The target is a polymerase nucleotidyl transferase domain-containing protein from Alphaproteobacteria.

Target sequence: MTSRLAPVLDELRRAAPDLQRRGIVHAGVFGSVARGDERPDSDIDIVIEYDVERIGDILDLVTVADAIGGMVRRRLPGSRVDVADACMLRPPVRAAVQRDAVYAF

Starting minibinder sequence: MKFYIFKGLSEEDTVIANLVVNSVKLTQPDASKEEIAEIAMKKLTYYLDDETIEKFKKSFLEN

In silico complex, binder last:
């Protein structure tokens, strides 16, 4: 079984200039994929941080988050991809991200 | 967009649940109420504990 971490990071890094222009400041992988203990059916967990001043409105944020999920699913067909907003994470999840996340940018 | 009141949720948790529900409605406009709830509950696991999510589900489906 080959880790999905590198392909996901590559995809996020390739998209970084566009995502940053659209208000995404940081994007990374967390969860089992980032830890290296993933199973083939594990979700791909992505965390994003955005700049409130650069995001036009809530529709823009939702649209960008959806696009991130789509590009990763296109790169790794059949994967379930979840994109989480860093600023709303409940404490155990925030701690896990702080501990484990591998950022593309 | 619609702002829902969820029985048993704090104001902060209600705001989070509304953000997630409306996000699902925007990205999946043809989803049924039950489908919206299922998708929202999965996303809410990052933000709310299980007990709060169950209260959200009950209140959302009851309207």
């Amino acid at each position: 079984m080959t880790s999905r971490l590198a392909p996901v990071l590559d995809e996020l890094r390739r998209a970084a200039p566009d995502l940053q222009r659209r208000g995404i400041v940081h994007a990374g992988v967390f969860g089992s994929v980032a830890r290296g203990d993933e199973r083939p059916d594990s979700d791909i967990d992505i965390v994003i941080e955005y700049d409130v001043e650069r995001i036009g409105d809530i529709l823009d944020l939702v649209t960008v988050a959806d696009a991130i999920g789509g590009m990763v699913r296109r790169r790794l067909p059949g994967s379930r991809v979840d994109v989480a907003d860093a600023c709303m994470l409940r404490p155990p999840v925030r701690a896990a991200v702080q501990r484990d996340a591998v950022y593309a940018f | 967009m619609k702002f829902y009141i969820f029985k048993g949720l704090s104001e902060e948790d209600t705001v989070i649940a509304n953000l997630v529900v409306n996000s699902v409605k925007l990205t999946q406009p043809d989803a049924s109420k039950e489908e919206i709830a299922e998708i929202a509950m999965k996303k809410l696991t990052y933000y709310l504990d299980d007990e709060t999510i169950e209260k959200f589900k009950k209140s959302f489906l009851e309207n």

Every structure and outcome here reflects a computed view of the interface, and none was measured in a lab.

## Mutant 1: L26I/T27S

In the binder's first helix, L26 rests on target L59 and T27 on target D66. How does L26I/T27S change affinity?

It probably leaves it unchanged, so the starting design remains the template, the best design so far. I26 shifts to target V62, and S27 hydrogen bonds to target D66. These conservative substitutions seem to trade contacts of similar worth.

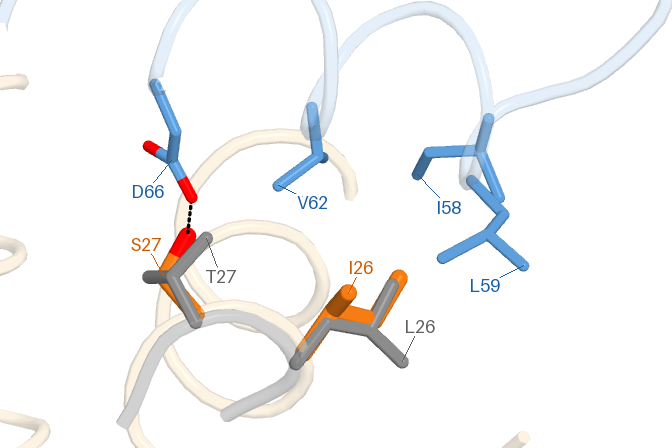
L26I/T27S near target L59, V62 and D66, with old side chains gray, new ones orange and target residues blue. Throughout, dashed lines are the polar contacts of just the one model drawn; some don't hold up in repeat predictions, and the text doesn't count them.

## Mutant 2: L26M/D49E

Binder L26 touches target L59, while loop residue D49 only grazes target R90. Would L26M/D49E count as affinity maturation?

No, predicted affinity stays flat, and the template stands. M26 reaches target L59 and V62, and the longer E49 forms a salt bridge with target R90. Holding such flexible side chains in place may cost as much as the contacts return.

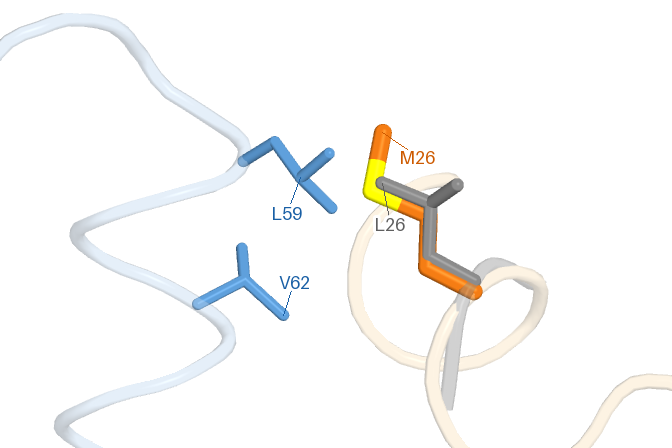
L26M beside target L59 and V62.

## Mutant 3: S23A/Y46K

Binder S23 lies against target V62. In the second helix, Y46 contacts target F30, D82 and A84, hydrogen bonds to D45 and D82, and pairs backbone to backbone with R90. Would you keep S23A/Y46K or drop it?

Drop it; predicted binding suffers greatly. The binder can no longer be placed with confidence. Losing the tyrosine's network is a plausible cause in this template, though S23A may contribute.

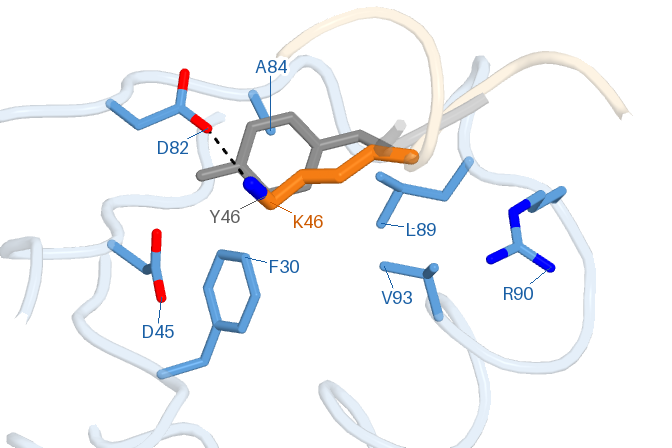
Y46K among target F30, D45, D82 and R90.

## Mutant 4: S23V/Y47Q

Binder S23 meets target V62, while Y47 leans on target M88 and L89 and hydrogen bonds to the backbone of D85. Does S23V/Y47Q hurt binding or help it?

It is predicted to hurt badly, and no reliable bound arrangement emerges. Glutamine can hydrogen bond but probably cannot replace a ring against those nonpolar residues. The branched valine could also be a poor fit.

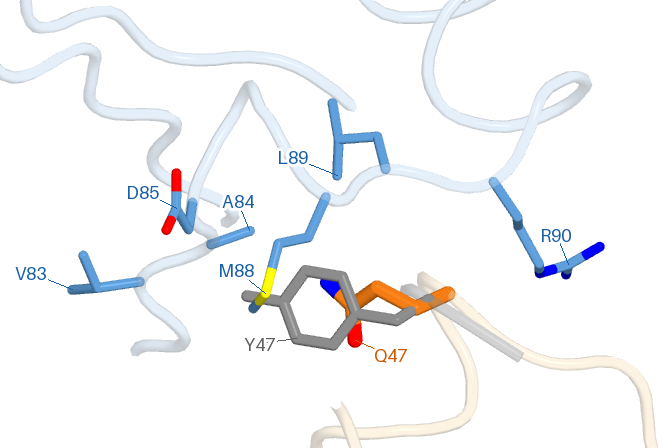
Y47Q laid onto the template's pose, near target D85, M88 and L89.

## Mutant 5: I16M/L48M

Binder I16, in the first helix, touches target M88, and loop residue L48 just brushes target R90. If we introduce I16M/L48M, should we expect improvement?

No, expect a steep decline. The binder's position becomes uncertain, leaving no contacts to explain the loss or to show which methionine is responsible.

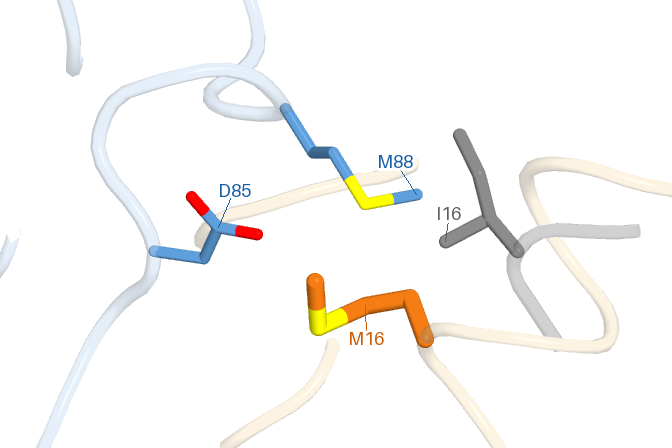
I16M beside target D85 and M88.

## Mutant 6: N22L/Y46K

Binder N22 has no steady partner, while Y46 holds its network with target F30, D45, D82, A84 and R90. Does N22L/Y46K weaken or tighten the interaction?

It weakens the modelled interaction, and the binder finds no convincing placement. As in mutant 3, removing the tyrosine may take away an anchor that this template needs, although Y46K again has company.

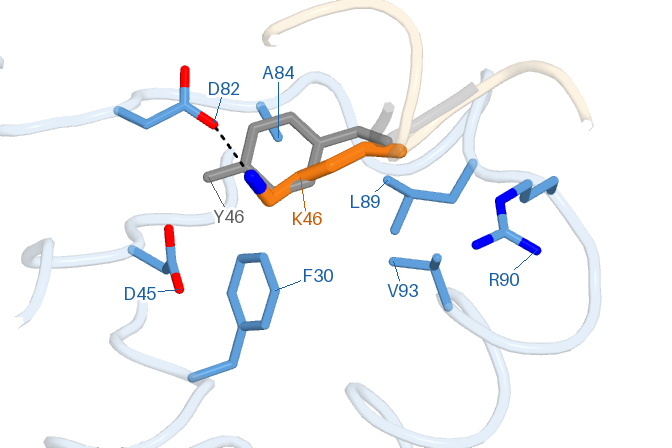
Y46K with target F30, D45, D82 and A84.

## Mutant 7: K42P/Y47I

Binder K42 sits near the like charge of target R80, and Y47 engages target D85, M88 and L89. How does K42P/Y47I change affinity?

It probably lowers it sharply, with no trustworthy complex to inspect. Any relief from charge repulsion seems outweighed: proline tends to disrupt a helix, and isoleucine has neither the reach nor the hydroxyl of tyrosine.

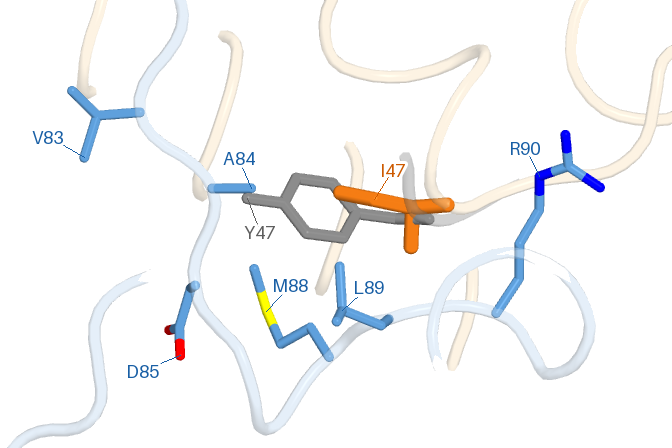
Y47I laid onto the template's pose, near target D85, M88 and L89.

## Mutant 8: L19Y/L26I

On the binder's first helix, L19 touches target I58 and L26 touches target L59. Would L19Y/L26I count as affinity maturation?

Yes, predicted affinity rises greatly, and this mutant becomes the template. Y19 spreads across target I58, L61, V62, A65, D85 and M88 and hydrogen bonds to the backbone of V83. I26 now meets target D66.

The surrounding interface adjusts too. Binder M1 gains target L59 and V62, and binder F3 gains target I58. Binder S23 and T27 lose their packing, and K42 no longer crowds target R80. The tyrosine probably drives the gain by filling a largely nonpolar pocket, since L26I brings no evident benefit in mutant 1, but neither substitution is tested alone.

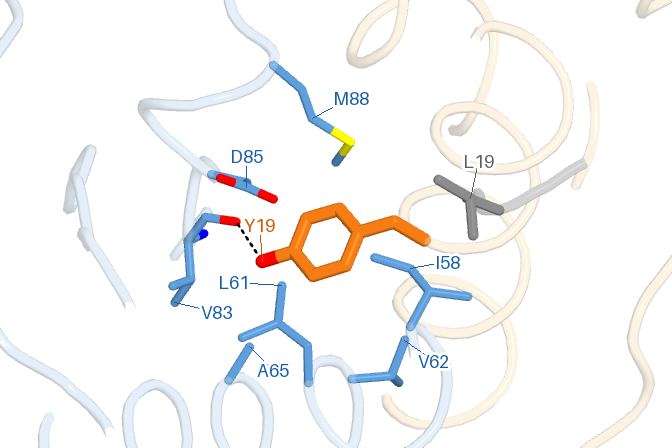
L19Y among target I58, L61, V62, A65, V83, D85 and M88.

## Mutant 9: I26M/Y47K

In the new template, I26 contacts target D66. Binder Y47 lies against target A84, D85, M88 and L89, still bonded to the D85 backbone. Would you keep I26M/Y47K or drop it?

Drop it; modelled binding suffers heavily, and the binding mode is unresolved. Methionine at 26 is tolerated in mutant 2, so suspicion falls on putting a charged lysine where a ring covered nonpolar surface.

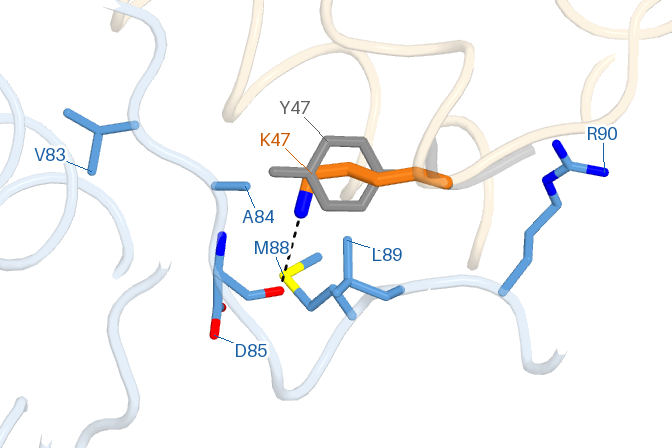
Y47K near target A84, D85, M88 and L89.

## Mutant 10: I26L/Y46K

Binder I26 touches target D66. Y46 now contacts target F30 and V93, hydrogen bonds to D45 and keeps its backbone link to R90. Does I26L/Y46K hurt binding or help it?

It is predicted to help, and this mutant becomes the template. L26, the original residue, stays on target D66. K46 forms a salt bridge with target D82, lies along L89 and V93, and preserves the backbone link, while binder Y47 loses its packing against target D85.

Lysine seems to suit this site by offering a nonpolar stem and a positive tip near acidic residues. Y46K also appears in the unsuccessful mutants 3 and 6, so it may pay off only once Y19 anchors the first helix.

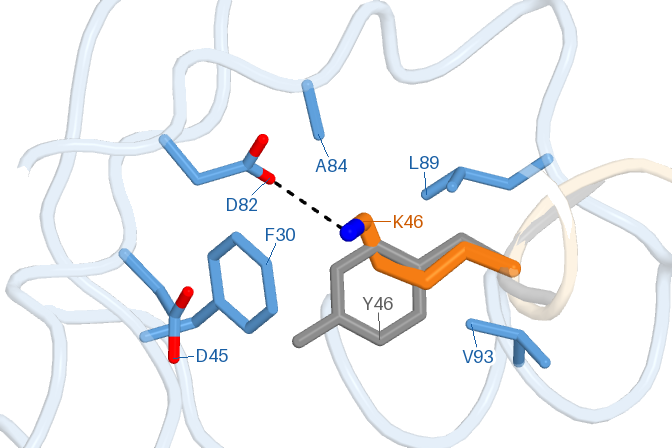
Y46K among target D45, D82, L89 and V93.

## Mutant 11: L26Y/K46M

Binder L26 rests on target D66, and K46 pairs with target D82 while touching L89, R90 and V93. If we introduce L26Y/K46M, should we expect improvement?

No, expect a large decline. Y26 still touches target D66, and M46 keeps the packing and backbone bond but loses the salt bridge. Binder Y47 trades target A84 for D85. The missing charge is a likely cause, though the bulkier Y26 may share the blame.

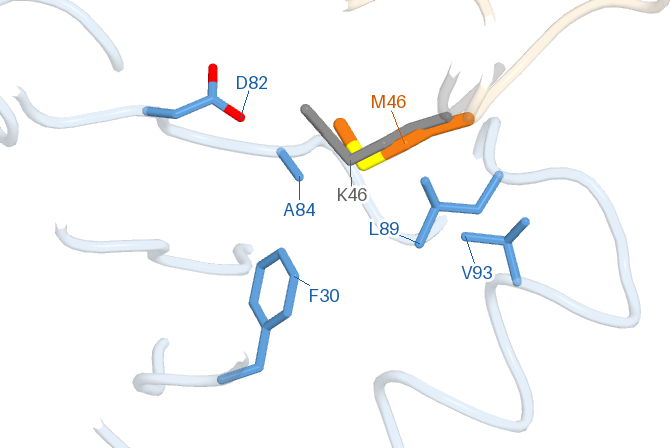
K46M beside target D82, L89 and V93.

## Mutant 12: I16L/D49F

Binder I16 contacts target M88, and D49 scarcely reaches target R90. Does I16L/D49F weaken or tighten the interaction?

It weakens the predicted interaction considerably. L16 still meets target M88 and F49 settles against target R90, while binder Y47 loses target A84. These small shifts do not readily explain so large a loss.

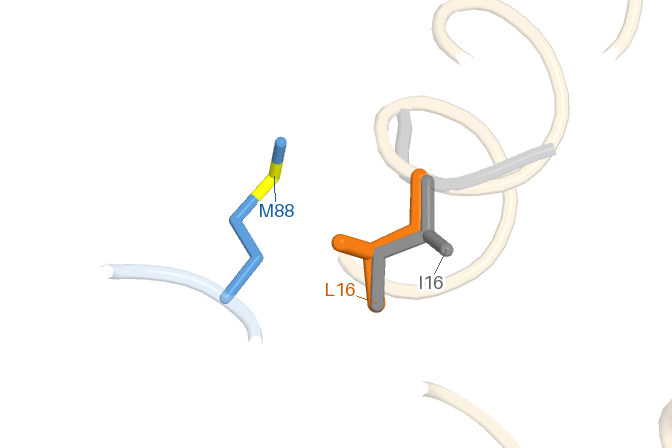
I16L next to target M88.

## Mutant 13: N18W/Y19L

Binder N18 skims target I58 and V62, while Y19 fills the pocket between target I58 and M88 and bonds to the V83 backbone. How does N18W/Y19L change affinity?

It probably lowers it a great deal, and the binder has no dependable position. Returning to leucine likely removes the anchor gained in mutant 8, though the large tryptophan could also interfere.

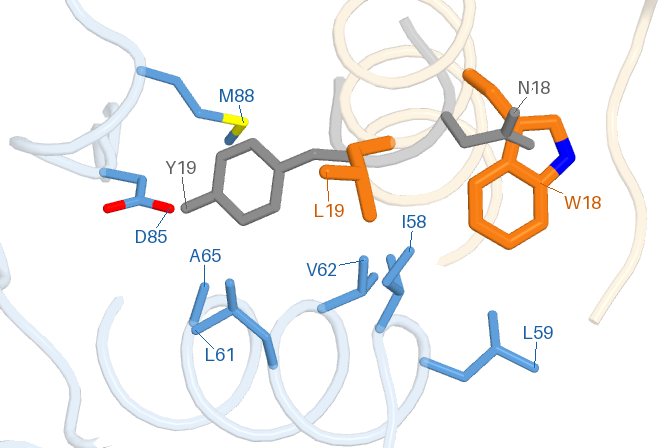
N18W/Y19L near target I58, L61, V62 and M88.

## Mutant 14: Y19F/T27D

Binder Y19 occupies its pocket and hydrogen bonds to target V83, while T27 lies at the fringe of target D66 and R73. Would Y19F/T27D count as affinity maturation?

No, computed affinity stays flat, so the template is retained. F19 keeps the ring's packing without the hydrogen bond, and D27 forms a salt bridge with target R73. The ring appears to matter more than the hydroxyl, unless the new bridge is masking a loss.

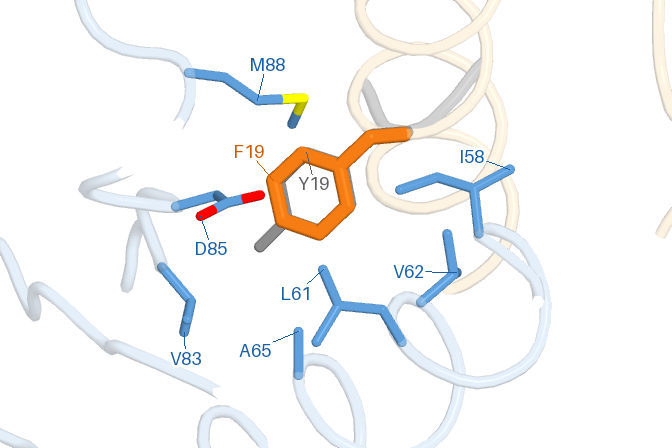
Y19F among target I58, V62, V83 and M88.

## Mutant 15: F3Q/Y19I

Binder F3, in the N-terminal loop, leans on target I58, which also lines the pocket holding binder Y19. Would you keep F3Q/Y19I or drop it?

Drop it; binding is expected to suffer severely. Q3 makes no lasting contact, and I19 reaches only target I58 and M88. Binder V15 also loses target I58, and binder N22 loses target L59 and V62. An added salt bridge from K46 to target D45 apparently cannot offset so much lost packing.

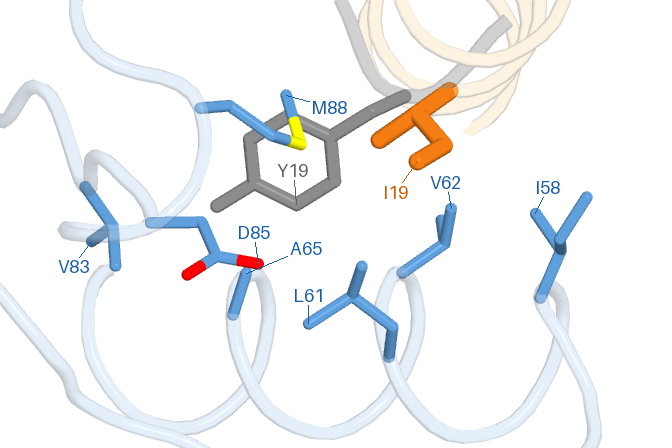
Y19I with target I58, L61, V62 and M88.

## Mutant 16: I16L/S23V

Binder I16 sits on target M88, and S23 hardly touches target V62. Does I16L/S23V hurt binding or help it?

It hurts predicted binding greatly. L16 retains target M88, V23 presses on target V62, and K46 gains a salt bridge to target D45. However, binder Y19 loses target D85 and M88, and binder F3 loses target I58. Both substitutions flank Y19 on the helix, so either might nudge its ring out of place.

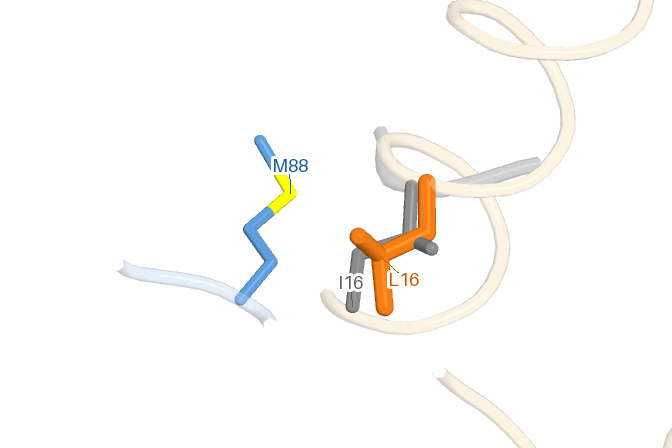
I16L beside target M88.

## Mutant 17: N22I/Y47I

Binder N22 contacts target L59 and V62, while Y47 covers target A84, M88 and L89 and bonds to the D85 backbone. If we introduce N22I/Y47I, should we expect improvement?

No, expect a major decline, with no clear docking arrangement. Every mutant that replaces Y47 fares much worse, which suggests that the tyrosine is an anchor, although each carries a second substitution.

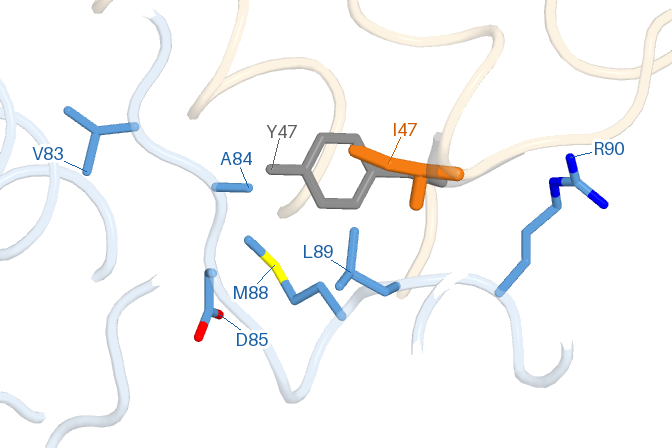
Y47I laid onto the template's pose, near target A84, D85, M88 and L89.

## Mutant 18: L26R/T27W

Binder L26 lies against target D66, and T27 only brushes target D66 and R73. Does L26R/T27W weaken or tighten the interaction?

It weakens the modelled interaction markedly. Yet R26 adds a salt bridge to target D66, and W27 hydrogen bonds to that residue and rests on target R73. These contacts look favorable and do not explain the result.

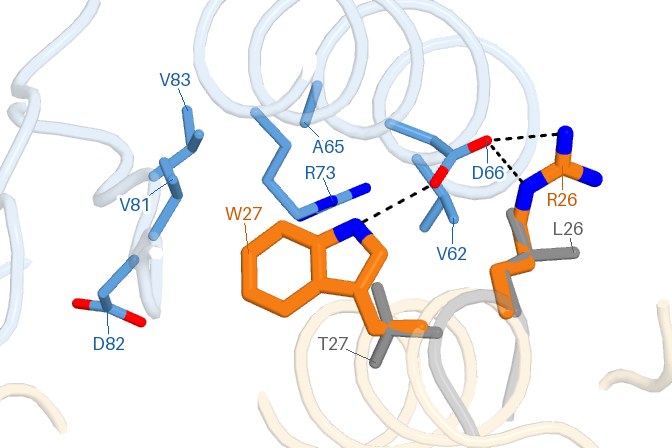
L26R/T27W near target V62, D66 and R73.

## Mutant 19: F3L/I16A

Binder F3 touches target I58, and I16 touches target M88. How does F3L/I16A change affinity?

It probably leaves it unchanged, and the template stays. L3 moves to target L59, A16 still meets target M88, and K46 gains a salt bridge with target D45. Bulk at 16 seems dispensable, so the losses with leucine or methionine there may reflect their shape or their partner substitutions.

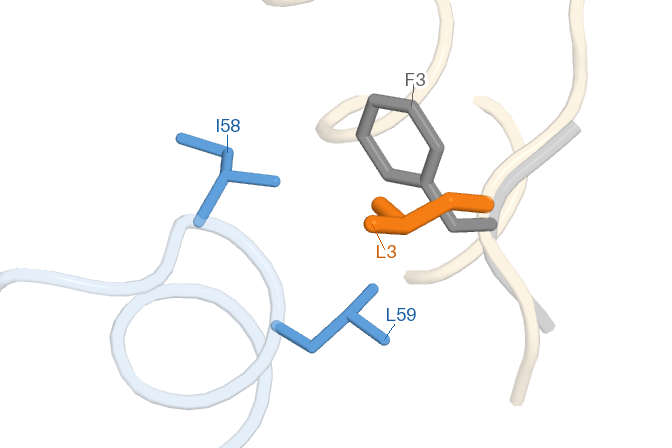
F3L beside target I58 and L59.

## The final design and what the target wants

The best design is mutant 10, predicted to bind far better than the start. It differs only by L19Y/Y46K, because position 26 returns to leucine.

Final sequence: MKFYIFKGLSEEDTVIANYVVNSVKLTQPDASKEEIAEIAMKKLTKYLDDETIEKFKKSFLEN

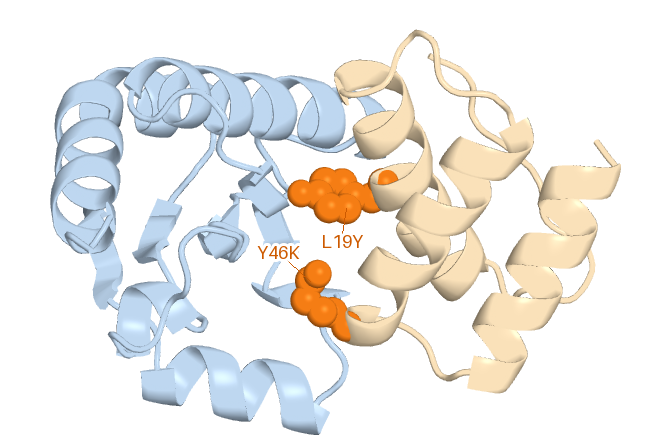
The final complex, with the target pale blue, the binder pale orange and the L19Y/Y46K side chains as orange spheres.

The predictions favor an interface carried by binder positions 19, 46 and 47, though paired substitutions make each assignment an inference. Position 19 wants an aromatic ring, tyrosine or phenylalanine, against target I58, L61, V62, A65 and M88. Position 47 wants tyrosine, covering target M88 and L89 and bonding to the D85 backbone. With the ring at 19 in place, position 46 favors lysine, which joins binder K43 in pairing with target D82, while the backbones of binder T45 and K46 hold target R90.

Around this core, binder M1, F3, V15 and N22 cover the target's nonpolar I58, L59 and V62. The predictions tolerate leucine at binder position 3, isoleucine or alanine at 16, and medium-sized nonpolar residues at 26. They disfavor aliphatic residues at 19, replacing Y47, and proline in the second helix. Leucine or methionine at 16, valine at 23, methionine at 46, and large residues at 26 or 27 also appear only in much poorer designs. Extra contacts at the rim bring no predicted gain here, so preserving the core comes first.